The surface covered by the binder lay where a helical stretch of the target met neighbouring strands and loops, a patch lined largely with leucine and valine. The target was an SRPBCC family protein from Chloroflexota, possibly a single domain of it, and the binder was an antibody Fv.

Target sequence: MQHLSESITINASPEAIWKLLTTPDLILQWFAGIDSVQASPDYPAVGSQISGSYKVLGVELRATQTVQEIQPNSAIHYTLEGLVTGTQRWQLSETNDGVRLSVSMDYNLSGGVLGKLAEPAVHQVNLNNAKQSLANIKAMAER

Starting design: VH: QVQLQQSGPELVRPGVSVKISCKGSGYTSALQFFHWVKQSHAESLEWIGVILPVSGRTNYNQKFKDKATMTVDISSSTAYLELARLTSEDSAIYYCARVVLPPEGSNYWGQGTLVTVSS VL: DIVMTQTPKFLLVSAGDKVTITCKASQSVDNGLTWYQQKPGQSPKLLIYYASRRRAGVPDRFTGSGYGTDFTFTISTVQAEDLAVYFCQQSNDFPPTFGGGTKVEIK

In silico complex, binder last:
Amino acid sequence: MQHLSESITINASPEAIWKLLTTPDLILQWFAGIDSVQASPDYPAVGSQISGSYKVLGVELRATQTVQEIQPNSAIHYTLEGLVTGTQRWQLSETNDGVRLSVSMDYNLSGGVLGKLAEPAVHQVNLNNAKQSLANIKAMAER
Amino acid sequence: QVQLQQSGPELVRPGVSVKISCKGSGYTSALQFFHWVKQSHAESLEWIGVILPVSGRTNYNQKFKDKATMTVDISSSTAYLELARLTSEDSAIYYCARVVLPPEGSNYWGQGTLVTVSS
Amino acid sequence: DIVMTQTPKFLLVSAGDKVTITCKASQSVDNGLTWYQQKPGQSPKLLIYYASRRRAGVPDRFTGSGYGTDFTFTISTVQAEDLAVYFCQQSNDFPPTFGGGTKVEIK
Repeated sequence: MQHLSESITINASPEAIWKLLTTPDLILQWFAGIDSVQASPDYPAVGSQISGSYKVLGVELRATQTVQEIQPNSAIHYTLEGLVTGTQRWQLSETNDGVRLSVSMDYNLSGGVLGKLAEPAVHQVNLNNAKQSLANIKAMAER
Repeated sequence: QVQLQQSGPELVRPGVSVKISCKGSGYTSALQFFHWVKQSHAESLEWIGVILPVSGRTNYNQKFKDKATMTVDISSSTAYLELARLTSEDSAIYYCARVVLPPEGSNYWGQGTLVTVSS
Repeated sequence: DIVMTQTPKFLLVSAGDKVTITCKASQSVDNGLTWYQQKPGQSPKLLIYYASRRRAGVPDRFTGSGYGTDFTFTISTVQAEDLAVYFCQQSNDFPPTFGGGTKVEIK
């Protein structure tokens, strides 16, 4: 089981950040490495899905996220399917210095013994992409 | 298109070493793996180990850890299997195979290298 | 190591017959089970991965099923070009291990 957790403080309202997190056309703009995004018509309702294609370590793959829990303007929790299986959580909290946006993932790499051998390299990519995505969201929200 | 080309047959005496090559392409992803597999006279298949070319990491079947050494030359896109202190029990066809995640079912095998150990 | 017991060792069948091959694992391998075909003089070719998923380009007559310890590979209507040795392999746990093979001959 791999875990990552990253955060950034953003000088914008929770509502503005939430729109970036839950609007598929905007997700396409900030999600590091993503080439396409498709969401079910009811996204982001519980049980709805958002899928994308992106490159990991030179390989293009499709990932699907299913909404498990949502608290508007506050938190969204996904389950993950594809090469990476597990959970992803986004959370907003107000602080004296702005709004803290946090993302965390708990996951395994599929593929049996080969997946286990590749996890350290994939984890580094996921960590870098999380940091870049947070920076992109901050830049977009503070415009 | 990936094709794996292995070195030719080896006829060697007991006690020597042999180094088998497997030339491919595209060693740029940590999701690309080379496997080595032994096929004995009984047509049984045994997994020897895997090497991850980008990181150089290896994982060996414990049965082969004192027999086999896997390396990769990224610049020539060539994987190597060295077999040490050969005995008649090492006579077999040795295959290299390349697997890319995902899809996990995608793999490509070389043509095999016959190693014959005789006195 | 996980022992893969593959049965039968040999099948002599007529074209059009159904072929059924089983693999039993000595402990659970979840769905980490692959089926290979090795035609005479050739290297192994992957047909089925994750126990039941057909590789692109593999004909529909080849199917796999199972989970845990008991796995089945089926050729629904065998054809002359299916003459081969078939192997299962688990890749859920180190080291990956193969079944002993099933030679299928067409009379």

All structures, and all verdicts on whether binding rose, fell or held steady, were computed rather than measured. Binder residues are marked heavy or light and numbered sequentially along each chain. Each step altered the parent, the best design up to that point.

Step 1 made heavy L31T + light S91K, in CDR-H1 and CDR-L3. The starting design had no reliable placement on the target, so neither old residue had assignable contacts. The variant scored below the parent. Its own placement was also uncertain, leaving no structural explanation for the decline.

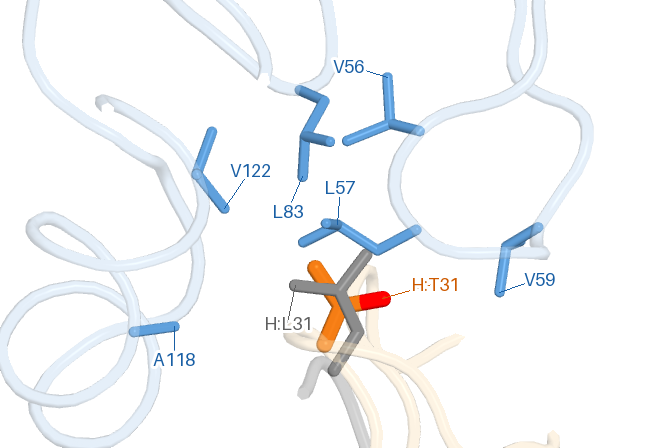
Heavy L31T, with the old side chain in gray, the new one in orange, and target Val56, Leu57, Val59, Leu83, Ala118 and Val122 in blue. These views use one predicted model apiece and draw its polar contacts as dashes; a bond that most other predictions lack is treated as absent in the text.

Step 2, heavy L101K + light D93V, added a positive charge to CDR-H3 and removed a negative one from CDR-L3, at positions with no established partners. The predicted effect was negative. No dependable binding mode emerged, and the two replacements could not be judged separately.

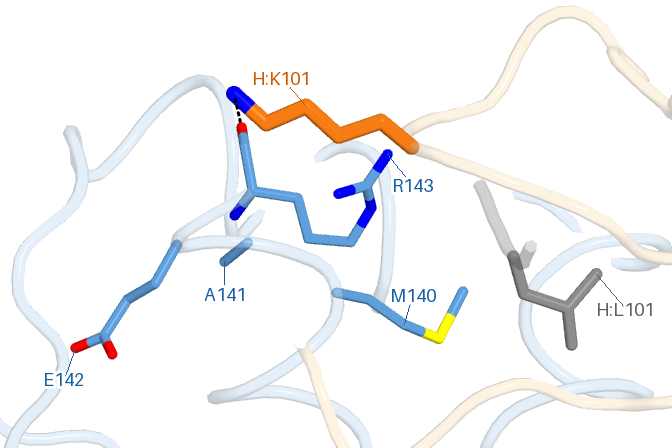
Heavy L101K, with the old binder overlaid on the new pose, beside target Met140, Ala141, Glu142 and Arg143.

In step 3, heavy L31Y + light F94I put an aromatic ring into CDR-H1 and took one out of CDR-L3. What the old residues touched was unknown. This variant came out behind in the prediction, with a position too uncertain to show why.

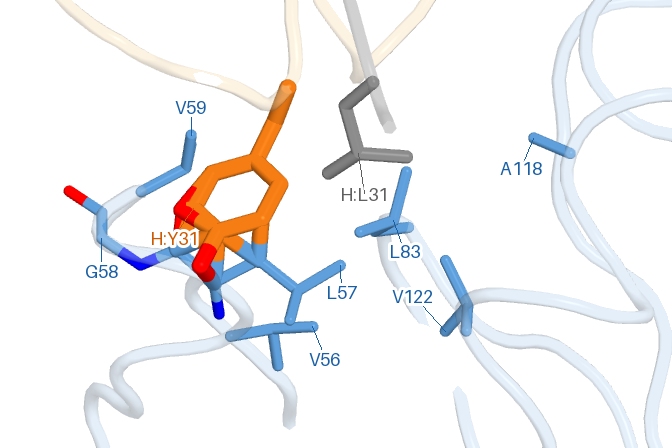
Heavy L31Y near target Val56, Leu57, Val59, Leu83, Ala118 and Val122.

Step 4 exchanged two leucines of undetermined contacts through heavy L31K + heavy L101Y. The pair was predicted to diminish binding. Neither the lysine nor the tyrosine could be located on the target with confidence.

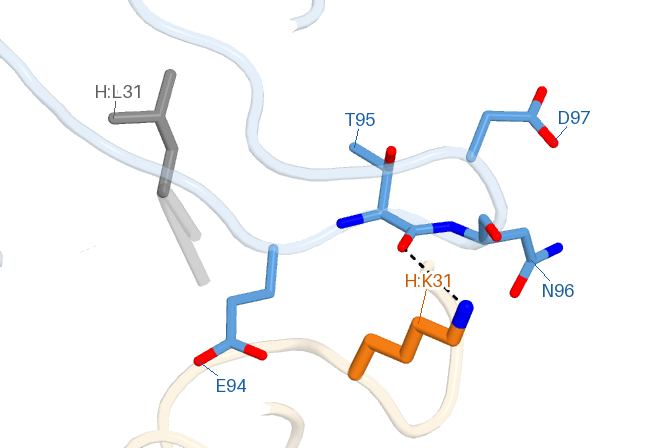
Heavy L31K, with the old binder overlaid on the new pose, beside target Glu94, Thr95, Asn96 and Asp97.

Step 5, heavy L101K + light S91R, placed a basic residue in each CDR3, again where the parent's contacts were unresolved. It scored below the starting design, which remained the parent. There was still no trustworthy interface to interpret.

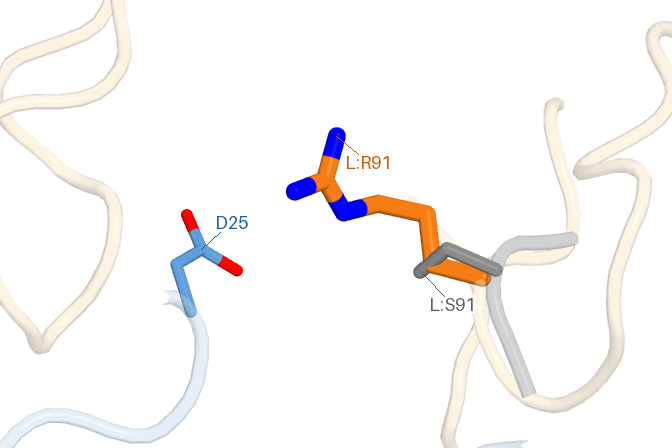
Light S91R, with the old binder overlaid on the new pose, beside target Asp25.

Step 6 combined heavy L31Y + light P96V, replacing a leucine and a CDR-L3 proline that had no defined partners. The variant was predicted to bind far more tightly and became the parent. The Fv now had a definite placement, in which heavy Tyr31 hydrogen-bonded to target Tyr54 and nestled against target Tyr54, Leu61, Leu83 and Val122. Tyrosine plausibly suited this site by offering a broad ring to the nonpolar side chains together with a polar hydroxyl. Light Val96 made no consistent target contact. Since the same tyrosine had been part of the setback in step 3, either light Val96 helped indirectly, or losing light Phe94 had been costly, or both.

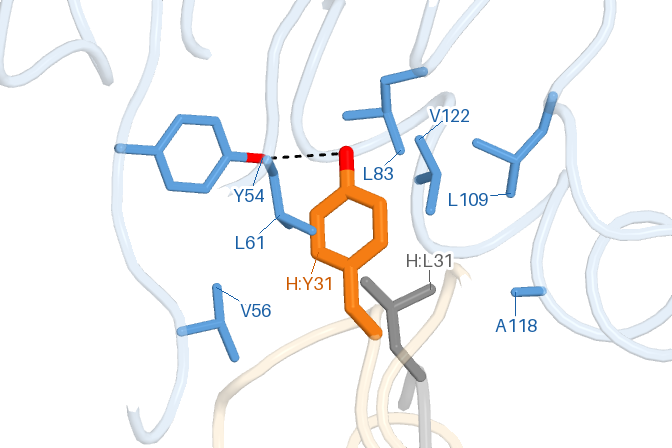
Heavy L31Y among target Tyr54, Val56, Leu61, Leu83, Leu109, Ala118 and Val122.

Step 7 made heavy Y31D + light F94V. The tyrosine occupied the site around target Tyr54, while the phenylalanine rested on target Val113 and Leu114. The predicted effect was strongly negative, and the Fv could no longer be placed reliably. Burying aspartate among nonpolar residues was probably unfavorable, and valine may have been too short to reach the helix.

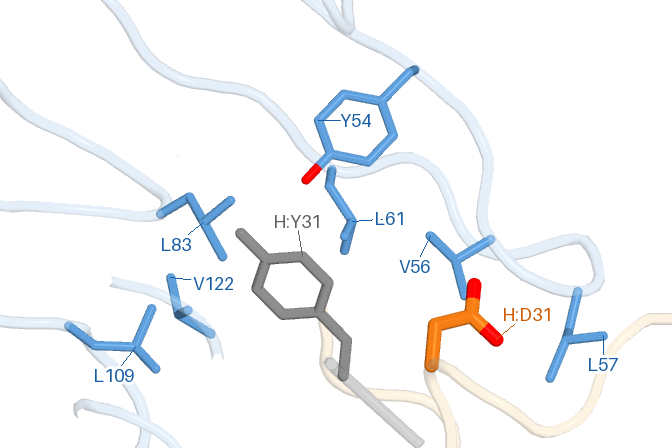
Heavy Y31D, overlaid on the parent's pose, with target Tyr54, Leu61, Leu83 and Val122 among the residues drawn.

Step 8, heavy V100I + heavy L101D, changed adjacent CDR-H3 residues. The valine lay against target Val56, Leu57 and Val59, and the leucine against target Leu109 and Leu114. The variant came out far behind in the prediction and lacked a settled binding mode. A carboxylate facing two leucines was the likelier problem, although the larger isoleucine might also have crowded its site.

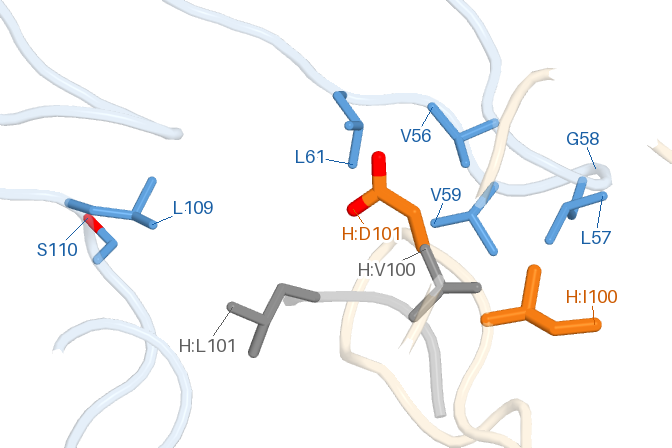
Heavy V100I + heavy L101D, overlaid on the parent's pose, near target Val56, Leu57, Val59, Leu61 and Leu109.

Step 9 replaced two arginines with heavy R57M + heavy R98V. Heavy Arg57 hydrogen-bonded to the backbone of target Leu117 and lay along that residue and target Pro120, whereas heavy Arg98 only grazed target Leu57. Binding was predicted to be much weaker, and no new contacts could be assigned. Methionine could not have reproduced arginine's hydrogen bond, which offered one explanation. A disturbance at the base of CDR-H3 was another.

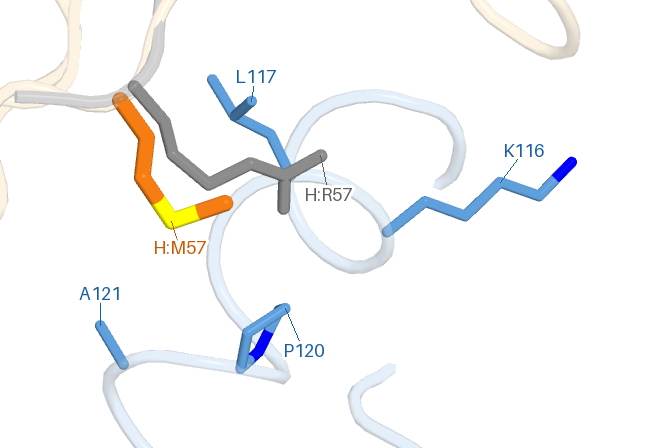
Heavy R57M beside target Lys116, Leu117, Pro120 and Ala121.

In step 10, heavy S55R + heavy P102H enlarged a serine with no regular target partner and a proline that leaned on target Leu83. The variant scored far below the parent, and its placement became doubtful. The bulkier polar side chains may have fitted poorly beside a nonpolar surface, but neither was tested alone.

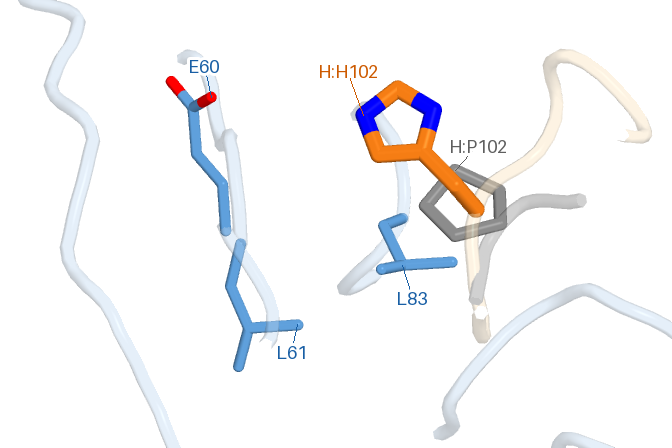
Heavy P102H beside target Glu60, Leu61 and Leu83.

Step 11 made heavy R98W + heavy V100I. The arginine brushed target Leu57, and the valine met target Val56, Leu57 and Val59. These replacements were predicted to diminish binding sharply, and left no credible pose. Both new residues were hydrophobic, so size or shape may have mattered here. Heavy Ile100 had now appeared in two large losses, though always with another replacement.

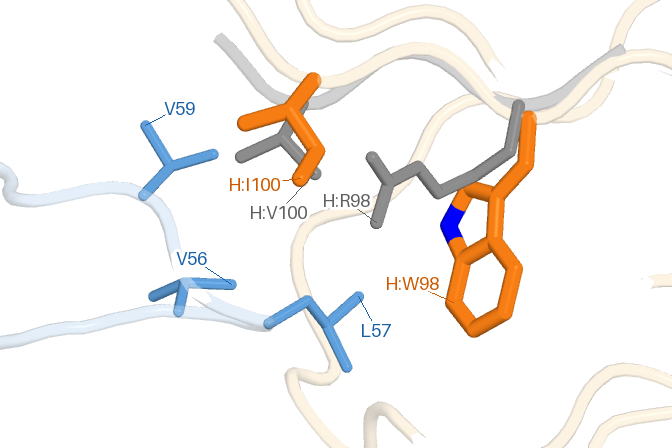
Heavy R98W + heavy V100I, overlaid on the parent's pose, beside target Val56, Leu57 and Val59.

Step 12, heavy A30R + heavy P102G, replaced an alanine touching target Ala121 and Val122 and the proline on target Leu83. The predicted effect was negative, so the step 6 design stayed the parent. The arginine found no lasting partner, the glycine only skimmed target Leu83, and the Fv shifted. Heavy Val50, Val54 and Val99 picked up target Leu117, Leu57 and Leu114, respectively. However, heavy Tyr31 lost target Leu83 and Val122, and heavy Gln32 lost target Leu57. Arginine may have been too large for the alanine's place, displacing CDR-H1.

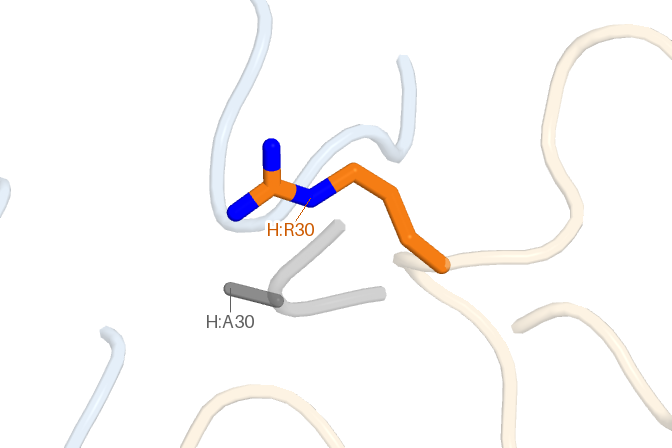
Heavy A30R, with the old binder overlaid on the new pose and no target residue near enough to draw.

Step 13 swapped one ring for another at each of two positions, heavy Y31H + light F94W. The tyrosine engaged target Tyr54, Leu61, Leu83 and Val122, and the phenylalanine target Val113 and Leu114. The variant was predicted to bind far more weakly and had no dependable placement. Aromatic character alone was apparently insufficient: histidine may have been too small and polar, tryptophan too bulky, or both.

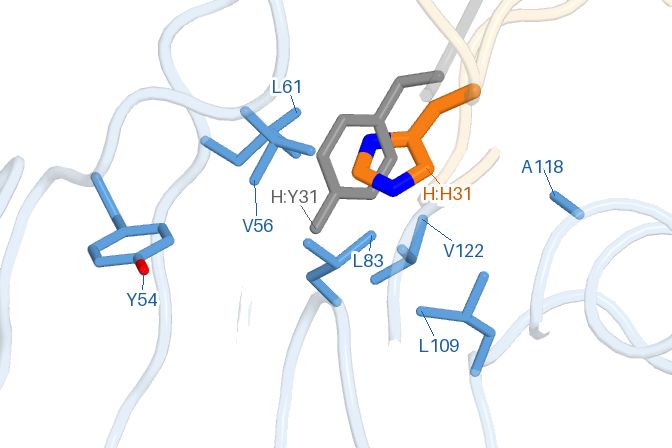
Heavy Y31H among target Tyr54, Val56, Leu61, Leu83, Leu109, Ala118 and Val122.

Step 14 made heavy G26K + heavy L101N. The glycine had marginal contact with target Leu57, while the leucine sat against target Leu109 and Leu114. This pair fell far behind in the prediction, with an unresolved interface. As in step 8, a polar residue at heavy position 101 probably sacrificed hydrophobic packing, though replacing glycine could also have strained CDR-H1.

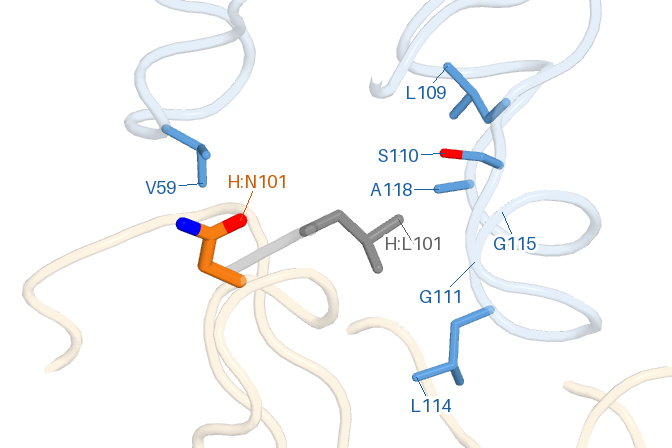
Heavy L101N near target Val59, Leu109, Gly111, Leu114, Gly115 and Ala118.

Step 15, heavy L52H + heavy E104I, changed a CDR-H2 leucine resting on target Ala118 and a CDR-H3 glutamate with no persistent target contact. The variant scored above the parent, and both replacements were carried forward. Heavy His52 spanned target Leu117 and Ala118, and heavy Ile104 reached target Val59. The flat ring may have covered the helix better, and isoleucine may have suited the nonpolar surroundings better than a charge. Their contributions were not separated.

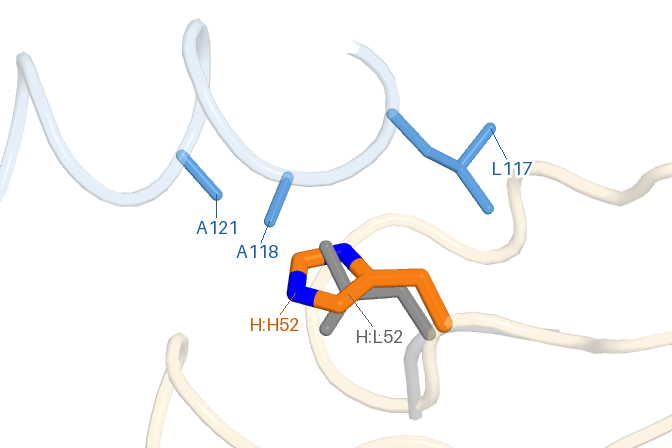
Heavy L52H beside target Leu117, Ala118 and Ala121.

Step 16 made heavy V54Y + heavy P102G. In this parent the valine just reached target Ala121, and the proline lightly brushed target Leu61 and Leu83. The pair was predicted to boost binding and was kept. Heavy Tyr54 lay across target Ala121 and Val125, while heavy Gly102 retained faint contact with target Leu61. Elsewhere, heavy Leu101 gained target Gly111, and heavy Ala30 lost target Ala121 and Val122. The larger ring probably extended coverage of the helix, and glycine may have let CDR-H3 adjust. That glycine had also been present in the step 12 loss, so its own effect remained unclear.

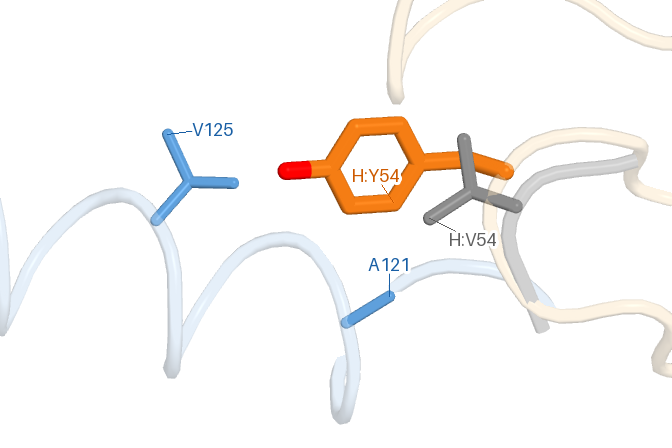
Heavy V54Y beside target Ala121 and Val125.

The step 16 design was the best overall, carrying heavy L31Y + L52H + V54Y + P102G + E104I and light P96V. It was predicted to bind far more tightly than the starting design, and its interface was modelled with moderate confidence.

Final design: VH: QVQLQQSGPELVRPGVSVKISCKGSGYTSAYQFFHWVKQSHAESLEWIGVIHPYSGRTNYNQKFKDKATMTVDISSSTAYLELARLTSEDSAIYYCARVVLGPIGSNYWGQGTLVTVSS VL: DIVMTQTPKFLLVSAGDKVTITCKASQSVDNGLTWYQQKPGQSPKLLIYYASRRRAGVPDRFTGSGYGTDFTFTISTVQAEDLAVYFCQQSNDFPVTFGGGTKVEIK

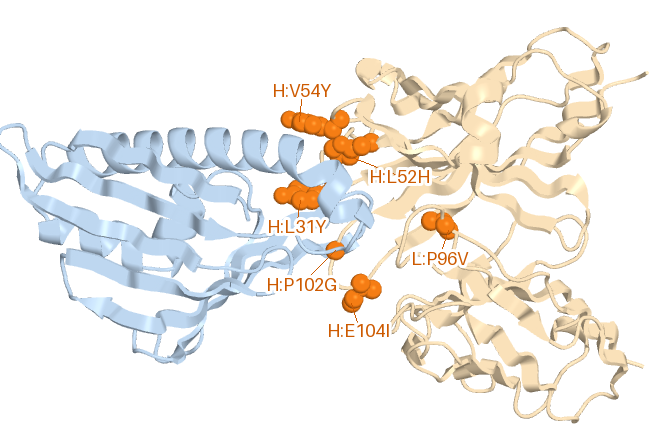
The whole final complex, with the target in pale blue, the binder in pale orange and side chains that differ from the start as orange spheres.

The predictions favored close, mostly hydrophobic coverage of this target, supplied chiefly by the heavy chain. Heavy position 31 did best with tyrosine, set among target Tyr54, Leu61, Leu83 and Val122, although its earlier hydrogen bond was not evident in the final model. Heavy Val100 supplied a compact aliphatic group for target Val56, Leu57 and Val59, and heavy Leu101 a longer one for target Leu109 and Leu114. Along the helix, the favored side chains were the rings of heavy Phe33, His52 and Tyr54 and light Phe94, with heavy Arg57 donating a hydrogen bond to the backbone of target Leu117.

The predictions disfavored variants with charged or smaller polar residues at heavy 31 and 101, added bulk at heavy 30, 100 or 102, loss of heavy Arg57 or Arg98, or replacement of light Phe94. Because every replacement was tested as part of a pair, these cautions applied most firmly to the combinations tried.